# Covering a greasy helix beside an acidic loop: an 80-residue minibinder, mutation by mutation

The difficulty at this site is that it asks for two kinds of chemistry at once. One part is a helix surface lined with isoleucine, methionine, leucine and alanine, which offers a binder little beyond hydrophobic contact. Right beside it is a loop region with acidic side chains and exposed backbone, where charge and hydrogen bonding matter. A binder has to bury the first without neglecting the second.

The target is an AsnC family transcriptional regulator from Robiginitomaculum sp., possibly only one domain of it. The structures and binding effects described here all come from computation; none has been measured in a laboratory.

Target sequence: MSAALDKLDVKILDVIQHDASLNSKSIGERVGLSSSPCYRRIKRMEDDGIVEQRVARLSRRDLGFRFGAFVEIKLKQPNYNNIIMFELAMLALPEVLLCRGVSGDVDFILHVVTLELSQFDVFLHSNILSMDIVSGVSSRVIVRCTKDSVVLPLKYIDV

Starting binder sequence: SRRARETALLEEAARRLLRLYRLIGKKPSSKKRREAEERFDNLLKQFANLVEAVEENPRGVEAKLRKFEAEIDKEAKRVR

Computed backbone of the complex, before any changes:
Amino acid sequence: MSAALDKLDVKILDVIQHDASLNSKSIGERVGLSSSPCYRRIKRMEDDGIVEQRVARLSRRDLGFRFGAFVEIKLKQPNYNNIIMFELAMLALPEVLLCRGVSGDVDFILHVVTLELSQFDVFLHSNILSMDIVSGVSSRVIVRCTKDSVVLPLKYIDV
Amino acid sequence: SRRARETALLEEAARRLLRLYRLIGKKPSSKKRREAEERFDNLLKQFANLVEAVEENPRGVEAKLRKFEAEIDKEAKRVR
């Protein structure tokens, strides 16, 4: 671990990752610190990059994003330029929530969300299938979302 | 948050680079087009380095990202 974390730091991180809206006083009460030392620990971890961001998670369902798919991508030639061009294109597309380079038979896996199936079809044809560097596209429609967590299992960190 | 701002800057840079790529591709084949393609390749390498730096640099790279966006804009004006 490049940053020197202690057990209290890990307890603070566990609280924050479940509810980032809590102030330093409330976090301190949960981990056994007063407000000032709790704030300083949080600030240090933010400055060190351990706490990357604080953002709200929105309900896709309640906002009408009813269609989701994992999309497998095979590039014609997965050389450096083609990989970067594909990543650049995915970074530009707000429908793409995740773009992961993977090992195996395909080169990338995307997580794509749209309001409905017809929008997903248009998305694929306009943005993915139109790319000269892409040789294969396979969509896996998400039919059930049992778990979608950003919570890290902090108990495995050796501090 | 720094990470959120840097991610947004990367996404904006990616959109600008993609527009530049398409603009260059619409030009007829010429020495000027080939020179623009070479400069674009250098921008693409810079972009790849910035993607890596956002993920790996705990102190952030926001100033570099803003400079890079300006560089893309200058190139887009040159190509037009």
């Amino acid at each position: 671990m490049s940053a020197a974390l202690d057990k209290l730091d890990v307890k603070i991180l566990d609280v924050i990752q479940h509810d980032a809206s809590l102030n330093s006083k409330s976090i301190g009460e949960r981990v056994g610190l007063s407000s000032s030392p709790c704030y300083r620990r949080i600030k240090r971890m933010e400055d060190d990059g351990i706490v990357e961001q604080r953002v709200a998670r929105l309900s896709r369902r309640d906002l009408g994003f009813r269609f989701g798919a994992f999309v497998e991508i095979k590039l014609k030639q997965p050389n450096y330029n083609n990989i970067i061009m594909f990543e650049l294109a995915m970074l530009a597309l707000p429908e793409v929530l995740l773009c992961r380079g993977v090992s195996g038979d395909v080169d990338f896996i995307l997580h794509v969300v749209t309001l409905e199936l017809s929008q997903f079809d248009v998305f694929l044809h306009s943005n993915i299938l139109s790319m000269d560097i892409v040789s294969g596209v396979s969509s896996r429609v998400i039919v059930r979302c049992t778990k979608d967590s950003v919570v890290l299992p902090l108990k495995y960190i050796d501090v | 948050s720094r990470r959120a701002r840097e991610t947004a800057l990367l996404e904006e840079a990616a959109r600008r680079l993609l527009r530049l790529y398409r603009l260059i591709g619409k030009k007829p084949s010429s020495k000027k087009r080939r020179e623009a393609e070479e400069r674009f390749d250098n921008l693409l390498k810079q972009f790849a380095n910035l993607v890596e730096a956002v993920e790996e640099n705990p102190r952030g790279v926001e100033a570099k990202l803003r400079k890079f966006e300006a560089e893309i804009d200058k190139e887009a004006k040159r190509v037009r």

The starting binder uses two helices. From helix 1, Ala14, Leu17, Leu18 and Tyr21 cover target residues Met85, Leu88 and Leu91, while Arg15 rests on target Ala92. From helix 2, Phe40, Leu44, Phe47 and Ala48 cover Ile84, Met85, Leu88 and Leu91. At the loop, binder Arg3 forms a salt bridge with target Glu52, and the Ser1 side chain hydrogen-bonds to the Glu52 backbone. This is the first baseline.

## The Leu88 patch and the Glu52 corner

The first step pairs leucine 17 to glutamine with phenylalanine 47 to arginine. In the baseline, Leu17 packs against target Leu88, and Phe47 against Leu88 and Leu91. The double mutant is expected to be a far weaker binder, so the baseline stays. The model gives no reliable pose for it, but a plausible reason is that polar and charged groups now face leucines that cannot repay them for lost water.

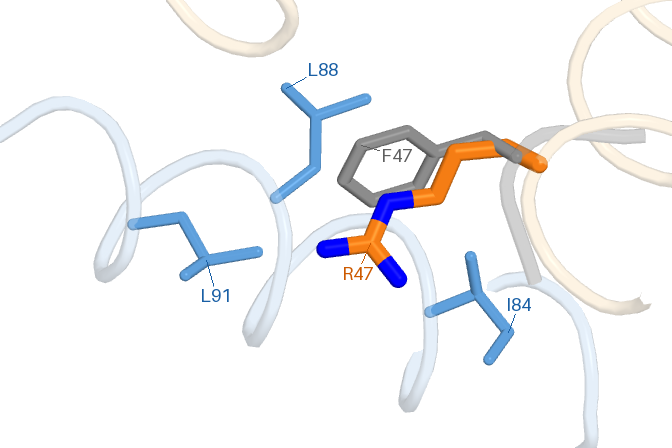
Phenylalanine 47 to arginine laid onto the earlier design's pose, with the old side chain in gray, the new one in orange and target residues Ile84, Leu88 and Leu91 in blue. Here and below, any dashes link polar atoms that lie close in one sampled model; some don't hold up in repeat predictions, and the text doesn't count them.

Next comes arginine 3 to lysine. Arg3 sits near the start of helix 1, packed on target Glu52 and salt-bridged to it. Predicted binding is essentially unchanged, and the baseline keeps its arginine. Lys3 makes the same contact and the same salt bridge, which suggests that the positive charge matters more here than the exact group carrying it.

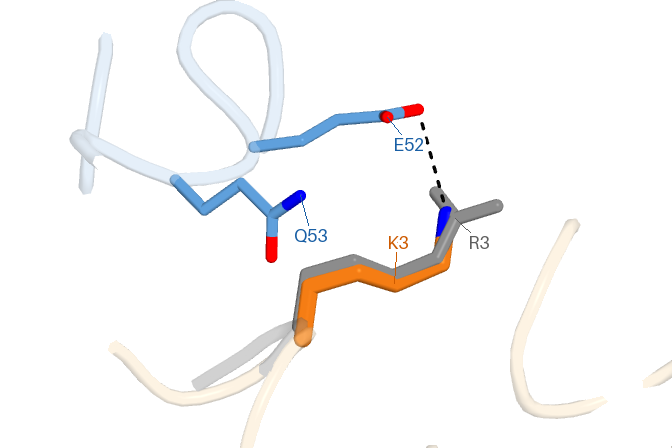
Arginine 3 to lysine, with target residues Glu52 and Gln53 drawn.

## The Leu91 and Ala92 end

The third step changes glutamate 11 to asparagine and arginine 15 to glutamine, both on helix 1. Glu11 only grazes target Leu91, whereas Arg15 packs on Ala92. Predicted affinity decreases sharply, and the baseline is kept. Both mutations remove a charge, but without a dependable pose the contacts cannot say which one hurts, or how.

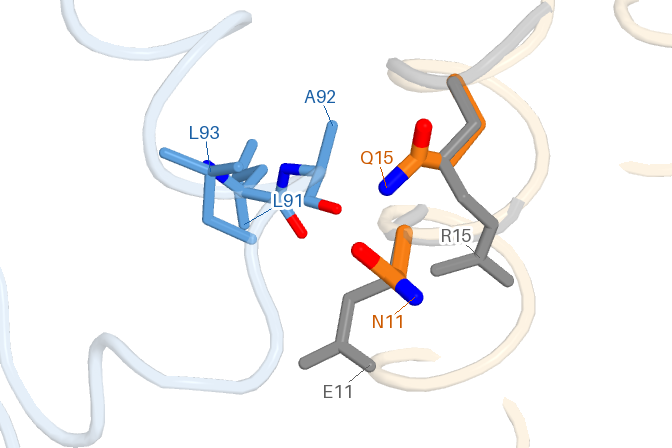
Arginine 15 to glutamine and glutamate 11 to asparagine laid onto the earlier design's pose, with target residues Leu91, Ala92 and Leu93 drawn.

Glutamate 11 to aspartate then tests that position alone. The old side chain has the same marginal touch on Leu91, and the new one keeps the charge but is one carbon shorter. The variant scores below the baseline, which stays in place. Its pose is too uncertain to compare contacts, and the slight original contact does not explain the loss.

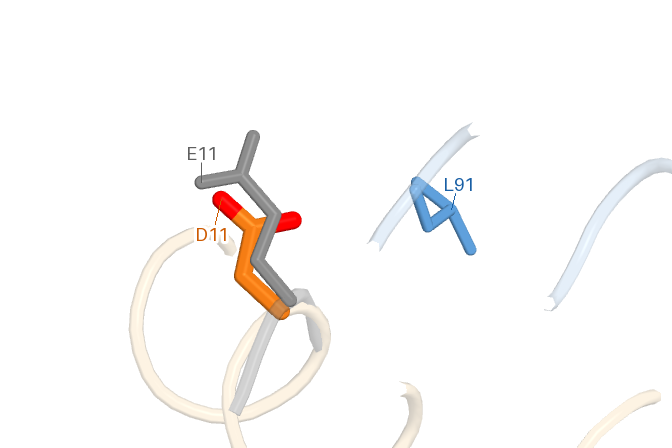
Glutamate 11 to aspartate, with target residue Leu91 drawn.

The fifth step combines alanine 14 to proline with tyrosine 21 to leucine. Ala14 packs on target Leu88 and Leu91, and Tyr21 on Met85. The result is a large predicted loss, and the baseline does not move. Again no trustworthy pose emerges. Proline is a poor fit inside a helix, so disruption of helix 1 is a likely contributor, though the tyrosine change is not separated from it.

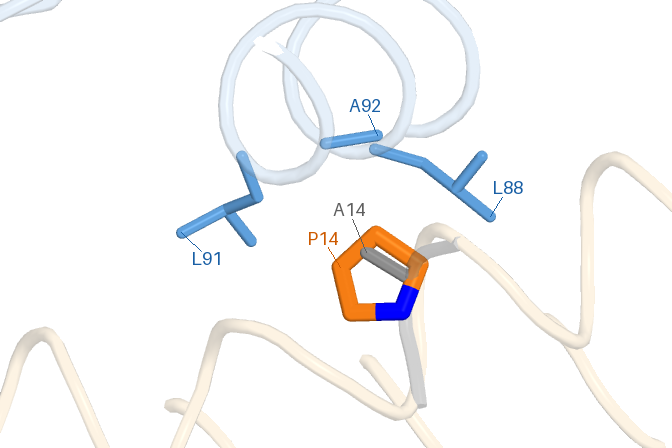
Alanine 14 to proline laid onto the earlier design's pose, with target residues Leu88, Leu91 and Ala92 drawn.

## Helix 1, from its first turns to its middle

Threonine 7 to lysine is a single mutation one stretch further along from Arg3. Thr7 has no steady contact with the target. With lysine there, the binder scores above the baseline and becomes the new one. Lys7 forms a salt bridge with target Glu52, joining the one from Arg3. Nearby, the Arg2 side chain gains a hydrogen bond to the Asp47 backbone, and Arg3 gains packing and a hydrogen bond to the backbone at Gly49. The simplest reading is that added positive charge suits this acidic corner.

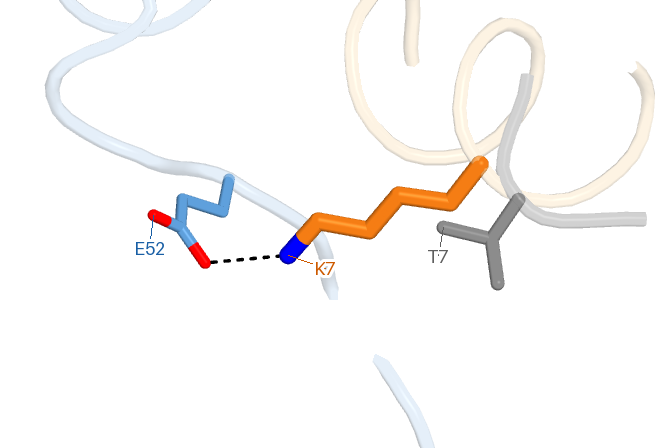
Threonine 7 to lysine, with target residue Glu52 drawn.

On that background, leucine 17 becomes phenylalanine and leucine 18 becomes tyrosine. Both leucines pack on target Leu88. The pair brings a large predicted gain and is carried forward as the new baseline. Phe17 still packs on Leu88, while Tyr18 reaches Leu88, Ala89 and Ala92. The gain comes despite two losses at Asp48: a hydrogen bond from the Asn57 side chain to its backbone and a salt bridge from Arg59. Larger aromatic side chains probably cover more of the greasy surface, but the two mutations' shares cannot be split.

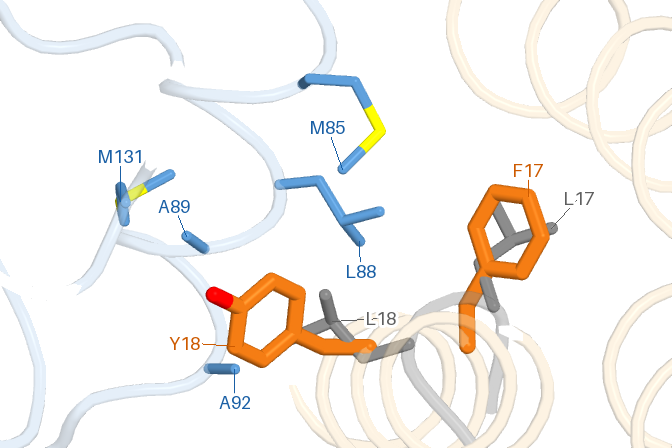
Leucine 18 to tyrosine and leucine 17 to phenylalanine, with target residues Met85, Leu88, Ala89, Ala92 and Met131 drawn.

Glutamate 11 returns, this time changed to tyrosine. Glu11 still does little more than brush target Leu91. Predicted binding stays about level, so the baseline retains glutamate. Tyr11 does pack on Leu91, and two hydrogen bonds appear elsewhere: one between the backbones of Ala4 and Glu52, another from the Asn57 side chain to the Asp48 backbone. Why these additions bring no predicted benefit is not evident from the contacts.

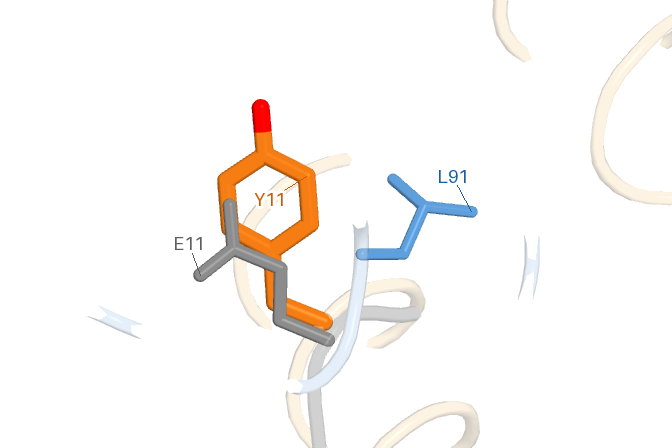
Glutamate 11 to tyrosine, with target residue Leu91 drawn.

## Helix 2 against Ile84

Attention moves to helix 2, with aspartate 41 to asparagine and valine 51 to leucine. Asp41 has no steady target contact, and Val51 makes only a glancing one with Leu91. The double mutant is expected to be a stronger binder, and it replaces the baseline. Asn41 still touches nothing steadily, while Leu51 now packs on target Ile84. The longer hydrophobic side chain offers a reasonable explanation, although asparagine 41 may contribute in a way the contacts do not show.

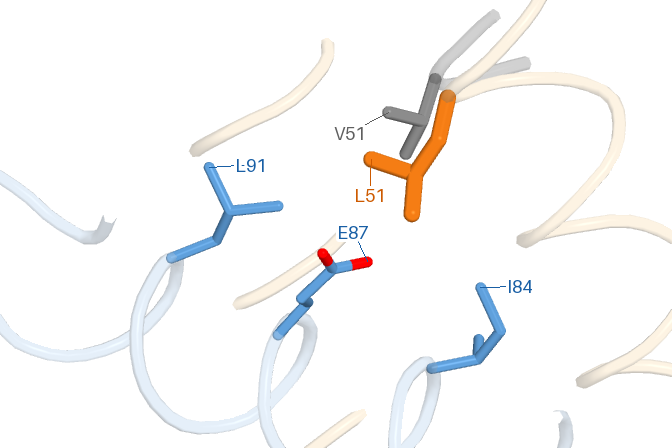
Valine 51 to leucine, with target residues Ile84, Glu87 and Leu91 drawn.

The tenth step joins arginine 22 to threonine with leucine 44 to threonine. Arg22 has no steady contact, but Leu44 packs on target Ile84 and Met85. Predicted affinity drops by a wide margin, leaving the baseline as it was. Thr44 keeps Ile84 and loses Met85, and Tyr18 loses Met85 and Ala92. New hydrogen bonds from the Arg2 and Arg3 side chains to the Asp48 and Gly49 backbones, plus packing of Phe47 on Ile84, do not make up for it. A smaller, more polar side chain at 44 probably leaves the hydrophobic surface less well covered, but the change at 22 is a confounder.

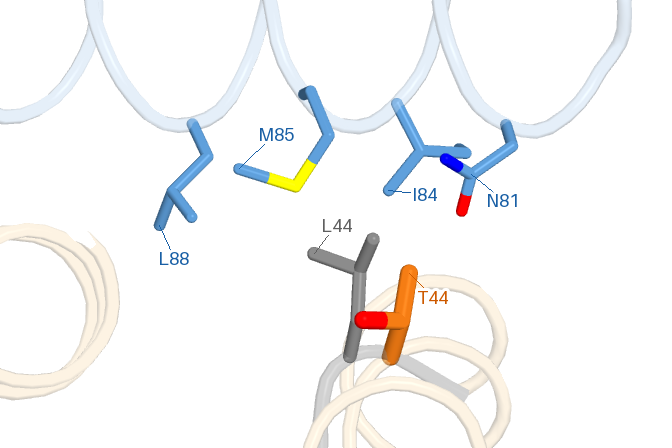
Leucine 44 to threonine, with target residues Asn81, Ile84, Met85 and Leu88 drawn.

## The Glu52 corner again, and the neighbors of Leu91

Arginine 3 is now replaced by tyrosine. In the current baseline, Arg3 packs on target Gly49 and Glu52 and holds its salt bridge with Glu52. The tyrosine variant scores below the baseline, which is retained. Tyr3 makes only slight contact with Glu52, and the salt bridge is gone. Losing a positive charge beside an acidic residue is the likely cost.

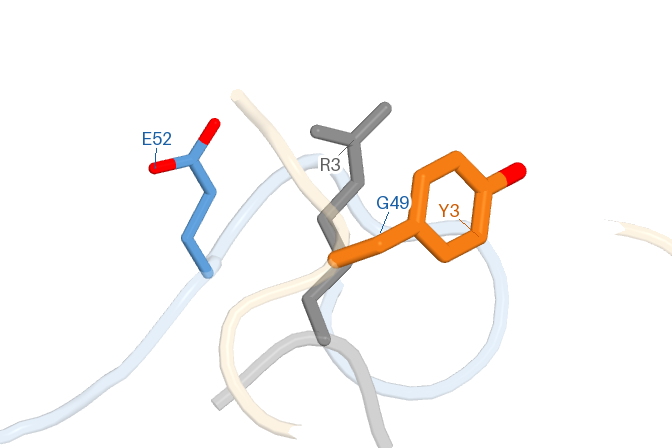
Arginine 3 to tyrosine, with target residues Gly49 and Glu52 drawn.

The same arginine 3 to tyrosine is then combined with glutamate 11 to aspartate. Arg3 has the contacts just described, and Glu11 its faint touch on Leu91. This pair gives a large predicted loss, and the baseline stands. Tyr3 packs on Gly49 but has no salt bridge, Asp11 touches Leu91 as faintly as glutamate did, and Leu10 loses its packing on Leu91. The missing charge at position 3 probably contributes; the contacts do not settle how much aspartate 11 adds.

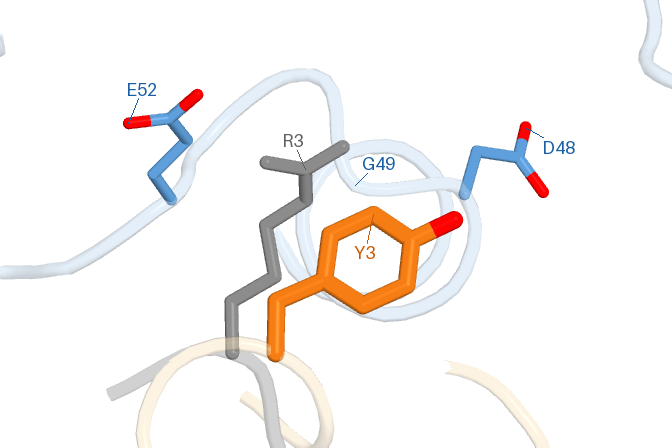
Arginine 3 to tyrosine in the variant that also carries glutamate 11 to aspartate, with target residues Asp48, Gly49 and Glu52 drawn.

Serine 1 to phenylalanine and alanine 14 to tryptophan follow together. The Ser1 side chain hydrogen-bonds to the Glu52 backbone, and Ala14 packs on Leu91. The double mutant is predicted to bind far more weakly, so nothing is carried forward. There is no dependable pose to inspect. Tryptophan is much bulkier than alanine and may not fit where helix 1 lies close to the target, but phenylalanine 1 also removes a hydrogen-bonding side chain.

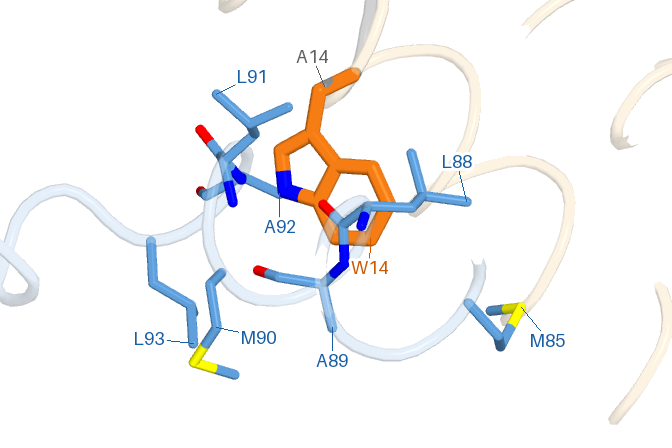
Alanine 14 to tryptophan laid onto the earlier design's pose, with target residues Met85, Leu88, Ala89, Met90, Leu91, Ala92 and Leu93 drawn.

## The middle of helix 1, over Leu88 and Ala89

Phenylalanine 17 to leucine is tried with arginine 22 to tyrosine. Phe17 packs on target Leu88; Arg22 has no steady contact. Predicted binding is reduced, and the baseline keeps both original residues. Leu17 still packs on Leu88, and Tyr22 finds no steady partner. Arg2 and Arg3 gain side-chain hydrogen bonds to the Asp48 and Gly49 backbones, but Tyr18 loses Ala92. Less hydrophobic bulk at 17 is a fair suspect, not a proven one.

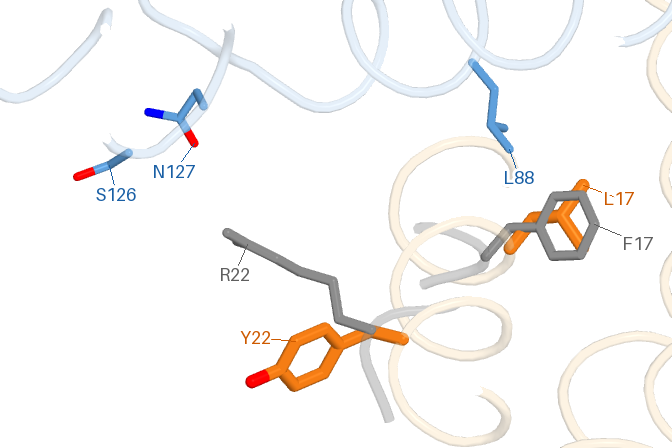
Phenylalanine 17 to leucine and arginine 22 to tyrosine, with target residues Leu88, Ser126 and Asn127 drawn.

The neighboring position is next: tyrosine 18 to valine, alongside arginine 22 to leucine. Tyr18 packs on Met85, Leu88, Ala89 and Ala92, while Arg22 again lacks a steady contact. This variant, too, is expected to be a weaker binder, and the baseline remains. Val18 holds only Leu88, and Leu22 adds no steady contact. The same Arg2 and Arg3 hydrogen bonds appear, as does packing of Phe47 on Ile84. Valine is probably too small to span what tyrosine covers, though position 22 changes as well.

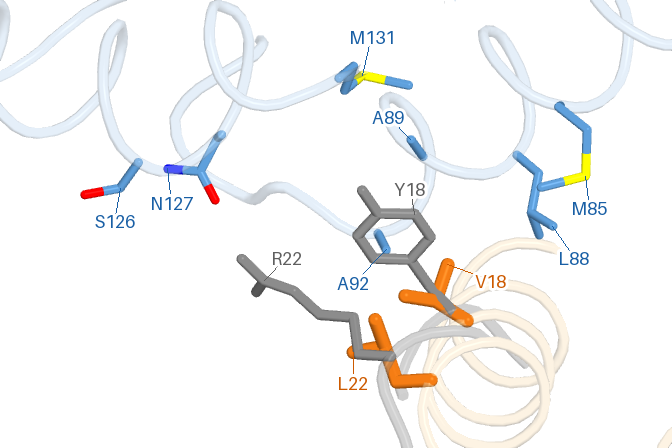
Tyrosine 18 to valine and arginine 22 to leucine, with target residues Met85, Leu88, Ala89, Ala92, Ser126, Asn127 and Met131 drawn.

Leucine 10 to isoleucine comes with phenylalanine 17 to tryptophan. Leu10 packs on target Leu91, and Phe17 on Leu88. Predicted affinity falls heavily, and the baseline is unchanged. Trp17 actually touches more, namely Met85, Leu88 and Ala89, and Tyr18 and Arg22 gain contacts around Leu93 and Asn127. Yet Ile10 barely meets Leu91, Tyr18 loses Met85, and the Glu52 salt bridges from Arg3 and Lys7 both vanish. The larger tryptophan may shift the binder and trade away the charged corner.

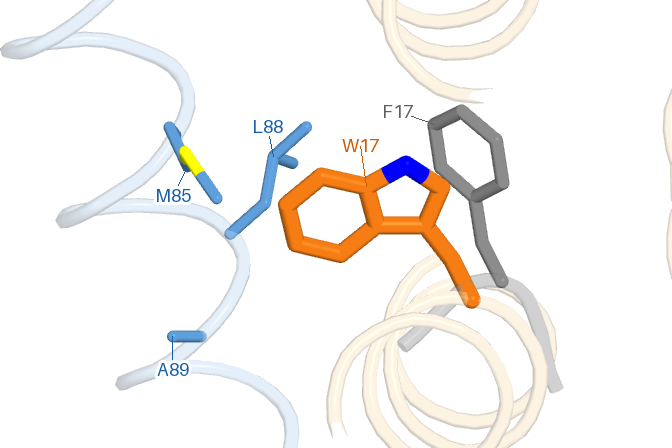
Phenylalanine 17 to tryptophan, with target residues Met85, Leu88 and Ala89 drawn.

## Both helices, at Ala92 and Leu91

Here arginine 15 to isoleucine is paired with phenylalanine 47 to tryptophan. Arg15 packs on target Ala92, and Phe47 on Leu88 and Leu91. The outcome is another large predicted loss, and the baseline stays. Ile15 still packs on Ala92, but Trp47 keeps only Leu88; Leu10 loses Leu91 and Tyr18 loses Leu88. Tryptophan's extra size may disturb the packing around it, with isoleucine 15 an unseparated second cause.

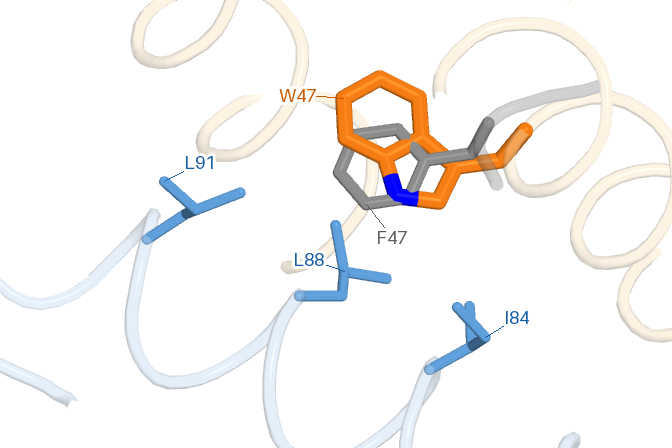
Phenylalanine 47 to tryptophan, with target residues Ile84, Leu88 and Leu91 drawn.

## The resulting design

The best design overall is therefore the baseline set at the ninth step. It carries lysine 7, phenylalanine 17, tyrosine 18, asparagine 41 and leucine 51, and scores far above the starting binder in the predictions.

Final binder sequence: SRRAREKALLEEAARRFYRLYRLIGKKPSSKKRREAEERFNNLLKQFANLLEAVEENPRGVEAKLRKFEAEIDKEAKRVR

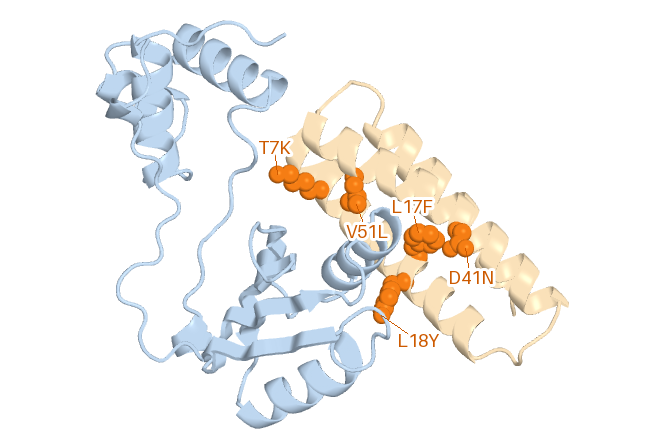
The whole final complex, with the target in pale blue, the binder in pale orange and the side chains that differ from the start shown as orange spheres.

## What this target wants from a binder

The predictions favor positive charge facing Glu52. At position 3, arginine and lysine are interchangeable, while tyrosine alone costs predicted affinity. Lysine 7 is the clearest single gain.

Along the target helix, they favor hydrophobic side chains of a fitting size. Phenylalanine 17 and tyrosine 18 serve well together over Leu88, Ala89 and Ala92; glutamine, leucine or tryptophan at 17, and valine at 18, all appear in weaker pairs. On helix 2, leucine 44, phenylalanine 47 and leucine 51 look worth keeping for Ile84, Met85, Leu88 and Leu91, though each was tested only in company.

Alanine 14 is best left small and helix-friendly, since proline and tryptophan both feature in large predicted losses. Arginine 15 also deserves caution, though no change there was isolated. At position 11, glutamate and tyrosine score alike but aspartate scores lower, for reasons the contacts leave open. More contact is not automatically better: tryptophan 17 touches more of the helix in a variant that loses the Glu52 salt bridges. The predictions favor designs that cover the greasy helix and hold the acidic corner at the same time.